Q: What is the target, and where does the binder sit?

A: It is a DUF3375 family protein from Cyanophyceae, possibly just one domain. The site is mostly helical, mixing charged and aromatic side chains, with some loop residues alongside.

Q: The target sequence is: MDHEKIKYELDTSPTLKLFRKGNAALILSFLYDQFKKTQRVSLSQIDLESRLGDYLEYLQDLEPNTYPQKPKDYLNEWCEDRLLRKTFDSNSDEPVFTLTPETEKAIAWLEDLQQKDEFVGTESRFLQTSINKLFKITGYRVTISQQAF

The starting nanobody is: QVQLQESGGGLVQAGGSLRLSCTVSGRIPEFSILGWFRQAAGKGREFVAAMYVLGDRTYHTDSVKGRFTISKDSAKNTMYLQMNSLKPEDTAVYYCAHNGSPFGPKGEEDYDNWGQGTQVTVSS

Modelled complex:
Amino acid sequence: MDHEKIKYELDTSPTLKLFRKGNAALILSFLYDQFKKTQRVSLSQIDLESRLGDYLEYLQDLEPNTYPQKPKDYLNEWCEDRLLRKTFDSNSDEPVFTLTPETEKAIAWLEDLQQKDEFVGTESRFLQTSINKLFKITGYRVTISQQAF
Amino acid sequence: QVQLQESGGGLVQAGGSLRLSCTVSGRIPEFSILGWFRQAAGKGREFVAAMYVLGDRTYHTDSVKGRFTISKDSAKNTMYLQMNSLKPEDTAVYYCAHNGSPFGPKGEEDYDNWGQGTQVTVSS
Repeated sequence: MDHEKIKYELDTSPTLKLFRKGNAALILSFLYDQFKKTQRVSLSQIDLESRLGDYLEYLQDLEPNTYPQKPKDYLNEWCEDRLLRKTFDSNSDEPVFTLTPETEKAIAWLEDLQQKDEFVGTESRFLQTSINKLFKITGYRVTISQQAF
Repeated sequence: QVQLQESGGGLVQAGGSLRLSCTVSGRIPEFSILGWFRQAAGKGREFVAAMYVLGDRTYHTDSVKGRFTISKDSAKNTMYLQMNSLKPEDTAVYYCAHNGSPFGPKGEEDYDNWGQGTQVTVSS
């Protein structure tokens, strides 16, 4: 695979572009939790906005101005980036969201990177690692507690 | 293997106060959530309050705002629910619970470890 073919893939693949985003840790940790951990195929816009909103508020407490956009704006951007697909149920005006195959691929690859760890379940390790990267990227320091609380 | 145990429930007169405790044993992630839920007889379990293990962000359901305060004491591995100005409609079994992720502080379906529950009865 030559330089030009690699450049083309890096510039056009939604999967590869996701990993190059400055907010990749936010996107991957949230979408993994909402779709893969819970094994949900689709989620309503109301549910996703509420859950993302609560999480963004929490992150703003820890590191102000890191992710300043509203939940709806992020969801729209992720659709434009082909990371989510927005559809309508025939029985409802409420939009639902599903992961695109490109996002499924990104999550699957990240899970494969984590499955060599023997100490903690892959889902817990993946989520914790993604969050630690998120806070490290934002300048917040995270320490694993020696006590339960 | 997270274990949760509630204590502090009992019978109290309307207008009185109680403090519930939830002792947490085992290791929990810093980016996780601890919460209180309650279930009145014949009803579904409803959200009462939650807090993140790391940081100061808390949530309270509207019917308890100003009366109930969630807090923690990390040195004792204990979460508290201070319940003031109690009303008969607060009568329920109160549960503490742990959500191993930082998402969904208010959703019962997001909590995966639960205590046994403690009865709170508020008489008129």

How should I read what follows?

A: Structures and binding effects alike are computed, not measured, and may be mistaken. Numbering runs sequentially along each chain, not by an antibody scheme. Each variant is compared with the working design, the best so far.

Q: What does E109D do in the binder's CDR3?

A: It comes out about level in the prediction. Glu109 forms a salt bridge with target Arg51, whereas the shorter aspartate holds no steady contact. The pose shifts, and binder Glu30 meets target Gln147, perhaps compensating. The start remains the working design.

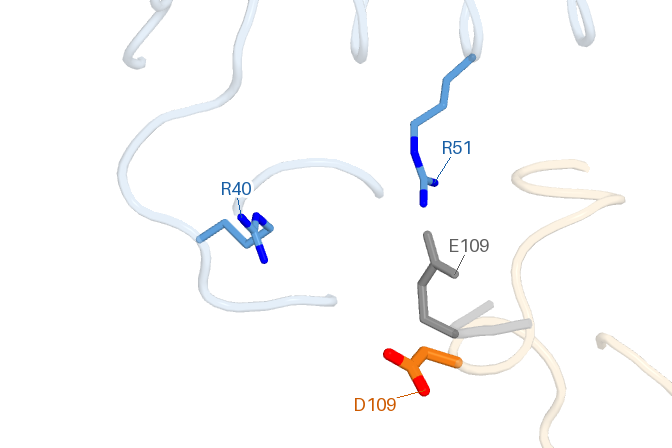
E109D near target Arg40 and Arg51, with the old side chain gray, the new one orange and target residues blue. Throughout, dashed lines are the polar contacts of just the one model drawn; only those that persist from model to model count as bonds in the text.

Q: And L54R, in CDR2?

A: In silico, little changes. The backbone hydrogen bond to target Tyr58 survives, and the longer arginine also reaches target Leu62. That brings no clear benefit, so the start stays.

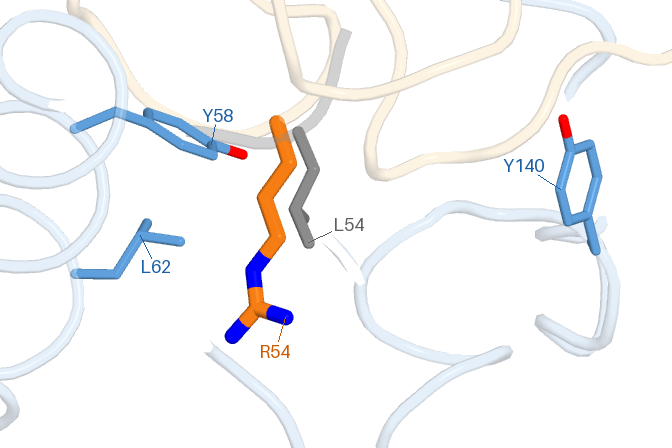
L54R with target Tyr58, Leu62 and Tyr140.

Q: What about L54R and E109D together with D110T in CDR3?

A: This variant comes out ahead in the prediction and becomes the working design. Binder Arg54 keeps its backbone bond. Thr110 gives up the aspartate's salt bridge to target Arg51 and only grazes it, while Asp109 now pairs with both Arg40 and Arg51. Binder Asp112 also gains a salt bridge to target Lys37. Removing one acid may let its neighbor settle between the arginines.

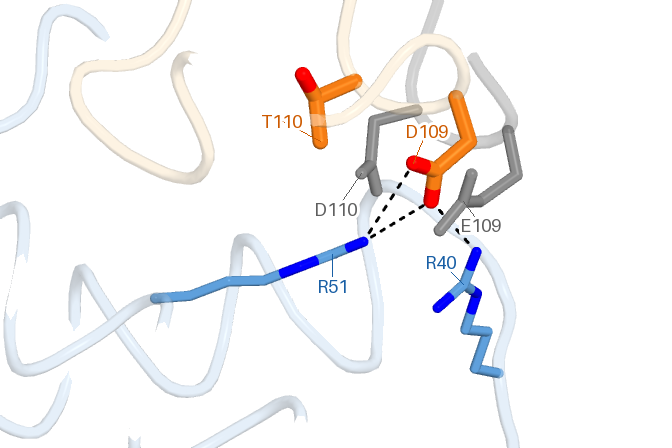
E109D and D110T with target Arg40 and Arg51.

Q: How does Y59R fare in CDR2?

A: It underperforms in silico and is dropped. Binder Tyr59 lies against target Asp54 and hydrogen-bonds to its backbone. Arginine makes a salt bridge there instead, but binder Pro105 and Lys106 lose their hold on Asp54, and Asp109 loses target Arg51. The new charge may compete with Lys106 for the same acid.

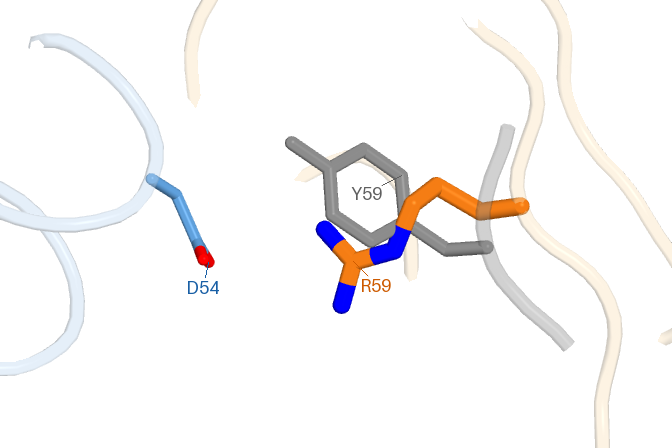
Y59R with target Asp54.

Q: And Y59Q?

A: The prediction puts it behind, so Tyr59 stays. Glutamine only brushes target Asp54, replacing neither the ring's packing nor its hydrogen bond. Since a neutral replacement also loses, charge competition is probably not the whole story here.

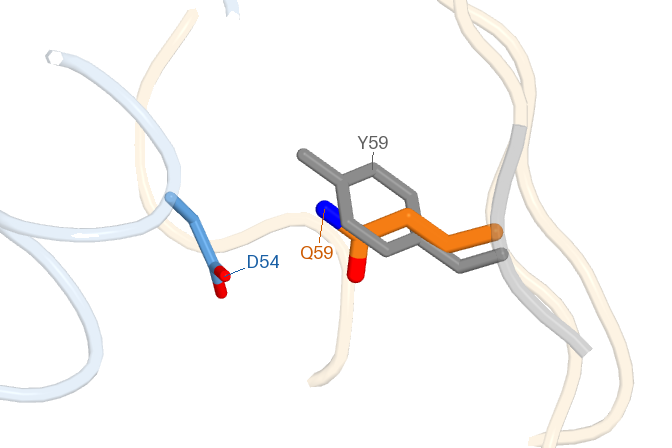
Y59Q with target Asp54.

Q: What happens with R57T and Y59F in CDR2, plus P102L in CDR3?

A: They roughly tie in silico, leaving the working design unchanged. Thr57 trades salt bridges with target Glu57 and Asp61 for hydrogen bonds to Asp61. Phe59 lacks the hydroxyl for tyrosine's hydrogen bond but rests on target Asp54 and Glu57. Leu102 touches target Tyr58 instead of Tyr55 and Thr138. The pose shifts too, so the individual effects cannot be separated.

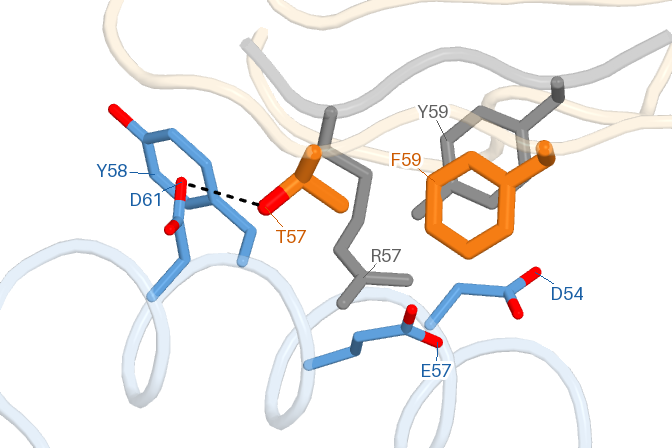
R57T and Y59F with target Asp54, Glu57, Tyr58 and Asp61.

Q: What about Y59W?

A: It comes out far behind in the prediction and is discarded. Where tyrosine fits against target Asp54, tryptophan yields no reliable model of the complex. Its double ring may be too bulky. Taken together, the variants suggest that this position prefers a single aromatic ring.

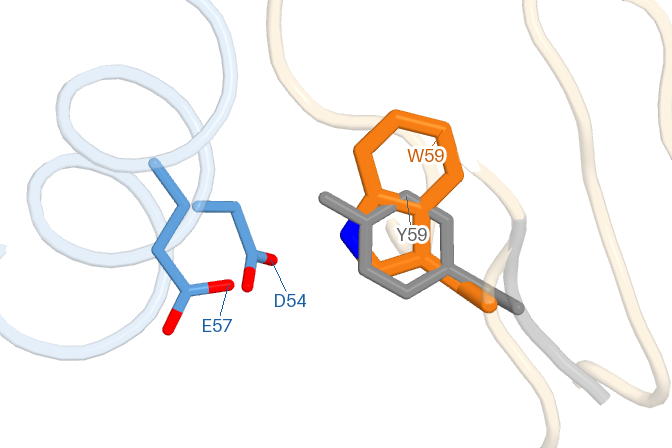
Y59W with target Asp54 and Glu57.

Q: What if T110D restores the CDR3 aspartate?

A: That underperforms in silico, so Thr110 is kept. Asp110 regains the salt bridge to target Arg51, but binder Asp109 loses its own, and Asp110 sits close to the like-charged target Asp33. This reversal isolates the threonine's value in this background, which plausibly lies in avoiding repulsion and competition between acids.

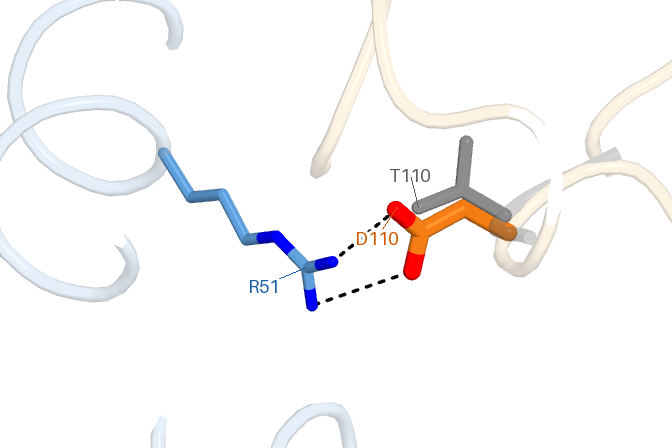
T110D with target Arg51.

Q: What does G107Y do in CDR3?

A: It outperforms the working design in silico and is carried forward. Glycine has no lasting contact, whereas tyrosine hydrogen-bonds to target Ser50 and lies against Ser50 and Arg51. A flat ring with a polar tip suits a serine beside an arginine, and likely recruits unused surface.

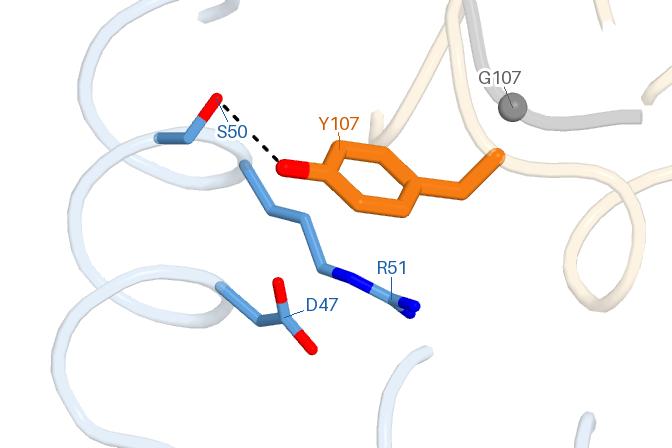
G107Y with target Asp47, Ser50 and Arg51.

Q: And F103I, in the same loop?

A: This comes out ahead in the prediction and joins the working design. Phenylalanine contacts target Ser29, Phe30, Asp33 and Tyr55. Isoleucine keeps the last three and swaps Ser29 for Gln34, while binder Pro102 moves from target Tyr55 to Tyr58. A compact, branched hydrophobe may fit better, though a few neighboring contacts are lost and the cause is uncertain.

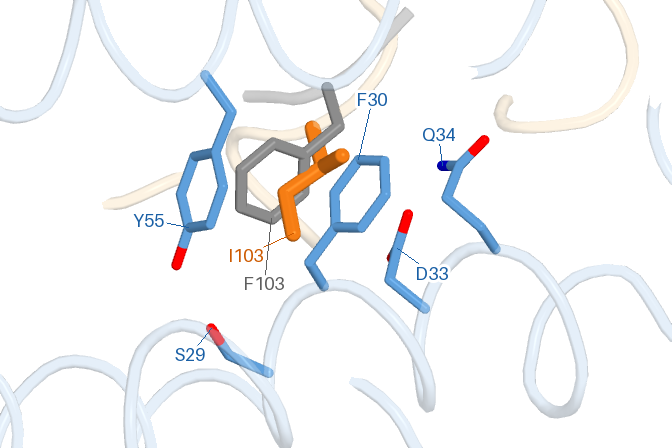
F103I with target Ser29, Phe30, Asp33, Gln34 and Tyr55.

Q: How about I28V in CDR1, with I103A and D109E in CDR3?

A: The trio underperforms by a wide margin in silico and is set aside. Val28 makes fuller contact with target Phe149 than isoleucine does. Glu109 keeps both salt bridges and adds target Thr38. Ala103 retains target Asp33 and Tyr55 but loses Phe30 and Gln34. An underfilled hydrophobic patch is a plausible cause, although no mutation is isolated.

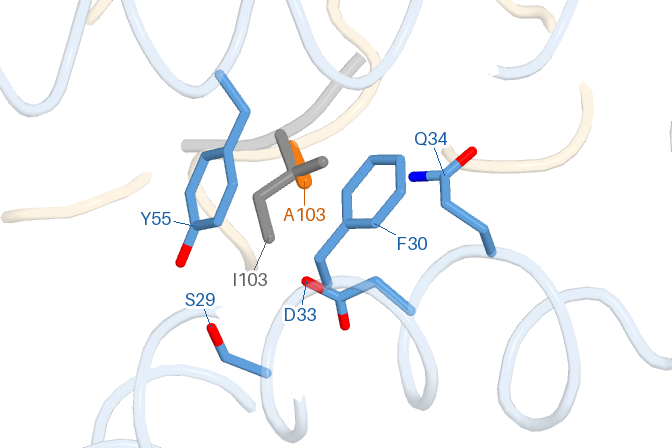
I103A with target Ser29, Phe30, Asp33, Gln34 and Tyr55.

Q: What does R27W do in CDR1?

A: The prediction is essentially unchanged, and Arg27 stays. Arginine skims target Gln147 and Ala148, whereas tryptophan leans on target Arg141 in a shifted pose. This contact outside the main site seems to add little.

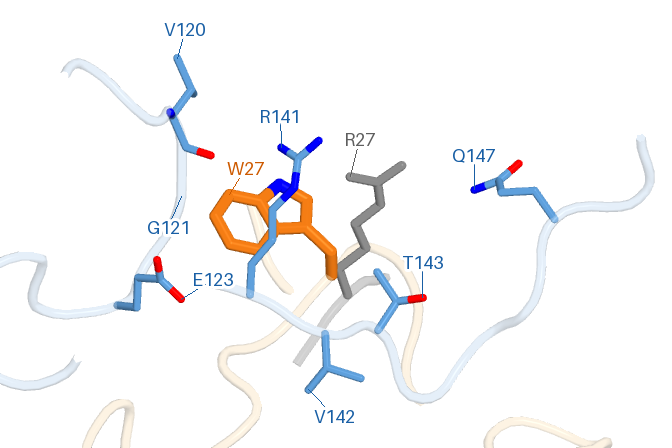
R27W with nearby target residues, including Arg141, Val142 and Gln147.

Q: And G100Y, in CDR3?

A: It is about even in silico and is not adopted. Glycine lightly touches target Lys37, and tyrosine only skims Lys37, Ser124 and Gln128. Binder Ser101 also loses its hydrogen bond to Lys37. Replacing glycine with a ring apparently needs a surface for that ring to rest on.

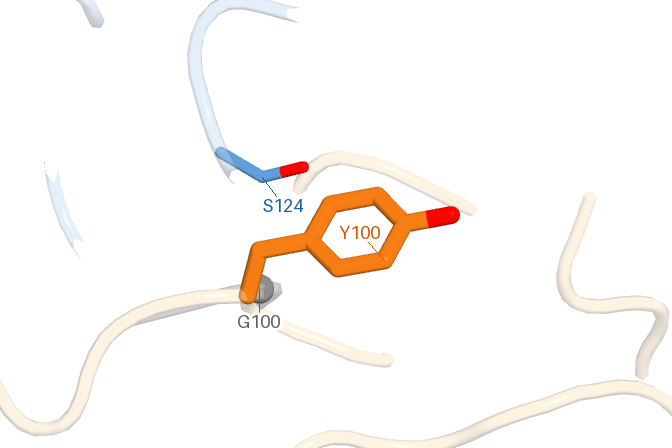
G100Y with target Ser124.

Q: What about L34I in CDR1, with P102R and Y107L in CDR3?

A: This variant falls far behind in the prediction, so the working design stands. Beforehand, binder Leu34 has no persistent contact, Pro102 rests on target Tyr58, and Tyr107 engages target Ser50 and Arg51. Afterwards, no pose is trustworthy. Losing proline's rigidity or tyrosine's ring and hydroxyl could matter, but no single mutation can be blamed.

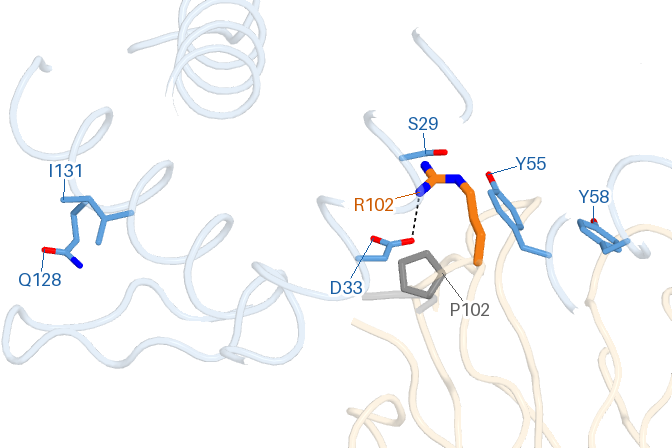
P102R with nearby target residues, including Asp33, Tyr55 and Tyr58.

Q: And P105F, in CDR3?

A: It underperforms in silico, and Pro105 is retained. Both side chains sit against target Asp54, but with phenylalanine, binder Tyr59 stops packing there and hydrogen-bonds to target Glu57. The larger ring may crowd it out, or the loop may need proline's stiffness.

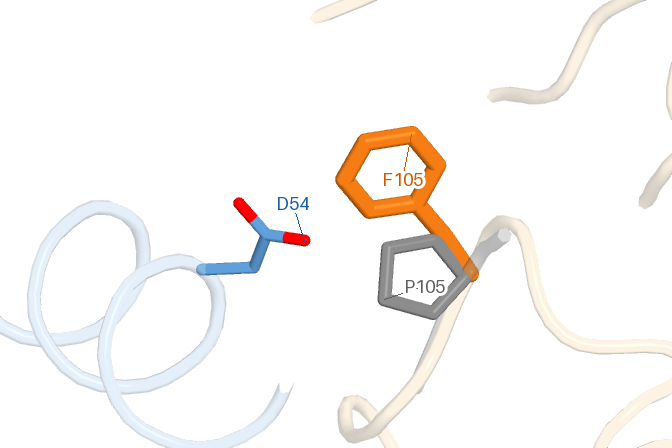
P105F with target Asp54.

Q: Which design is best overall?

A: The one carrying L54R, F103I, G107Y, E109D and D110T. It comes out far ahead of the start in the prediction, with a confidently modelled interface.

Its sequence is: QVQLQESGGGLVQAGGSLRLSCTVSGRIPEFSILGWFRQAAGKGREFVAAMYVRGDRTYHTDSVKGRFTISKDSAKNTMYLQMNSLKPEDTAVYYCAHNGSPIGPKYEDTYDNWGQGTQVTVSS

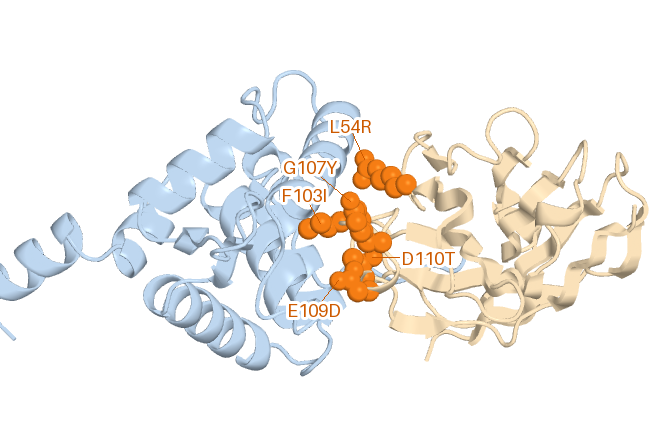
The whole final complex, with the target pale blue, the binder pale orange and side chains that differ from the start as orange spheres.

Q: So what does this target want from a binder?

A: The predictions favor an interface carried by CDR3 and supported by CDR2. Binder position 103 suits a branched hydrophobe against target Phe30 and Tyr55, and 107 a tyrosine against target Ser50 and Arg51. Binder Phe31, Tyr52 and Pro102 cover target Tyr58, while Tyr59, Pro105 and Lys106 surround target Asp54.

Charges are best paired: binder Asp109 with target Arg40 and Arg51, binder Asp112 with target Lys37, and binder Arg57 with target Glu57 and Asp61. Binder Ser101 adds hydrogen bonds to target Asp33 and Lys37.

The predictions argue against an acid at binder position 110, where neutral threonine does better, against arginine, glutamine or tryptophan at 59, and against phenylalanine at 105. Alanine at 103 is suspect, and large rings at 27 or 100 bring no predicted gain.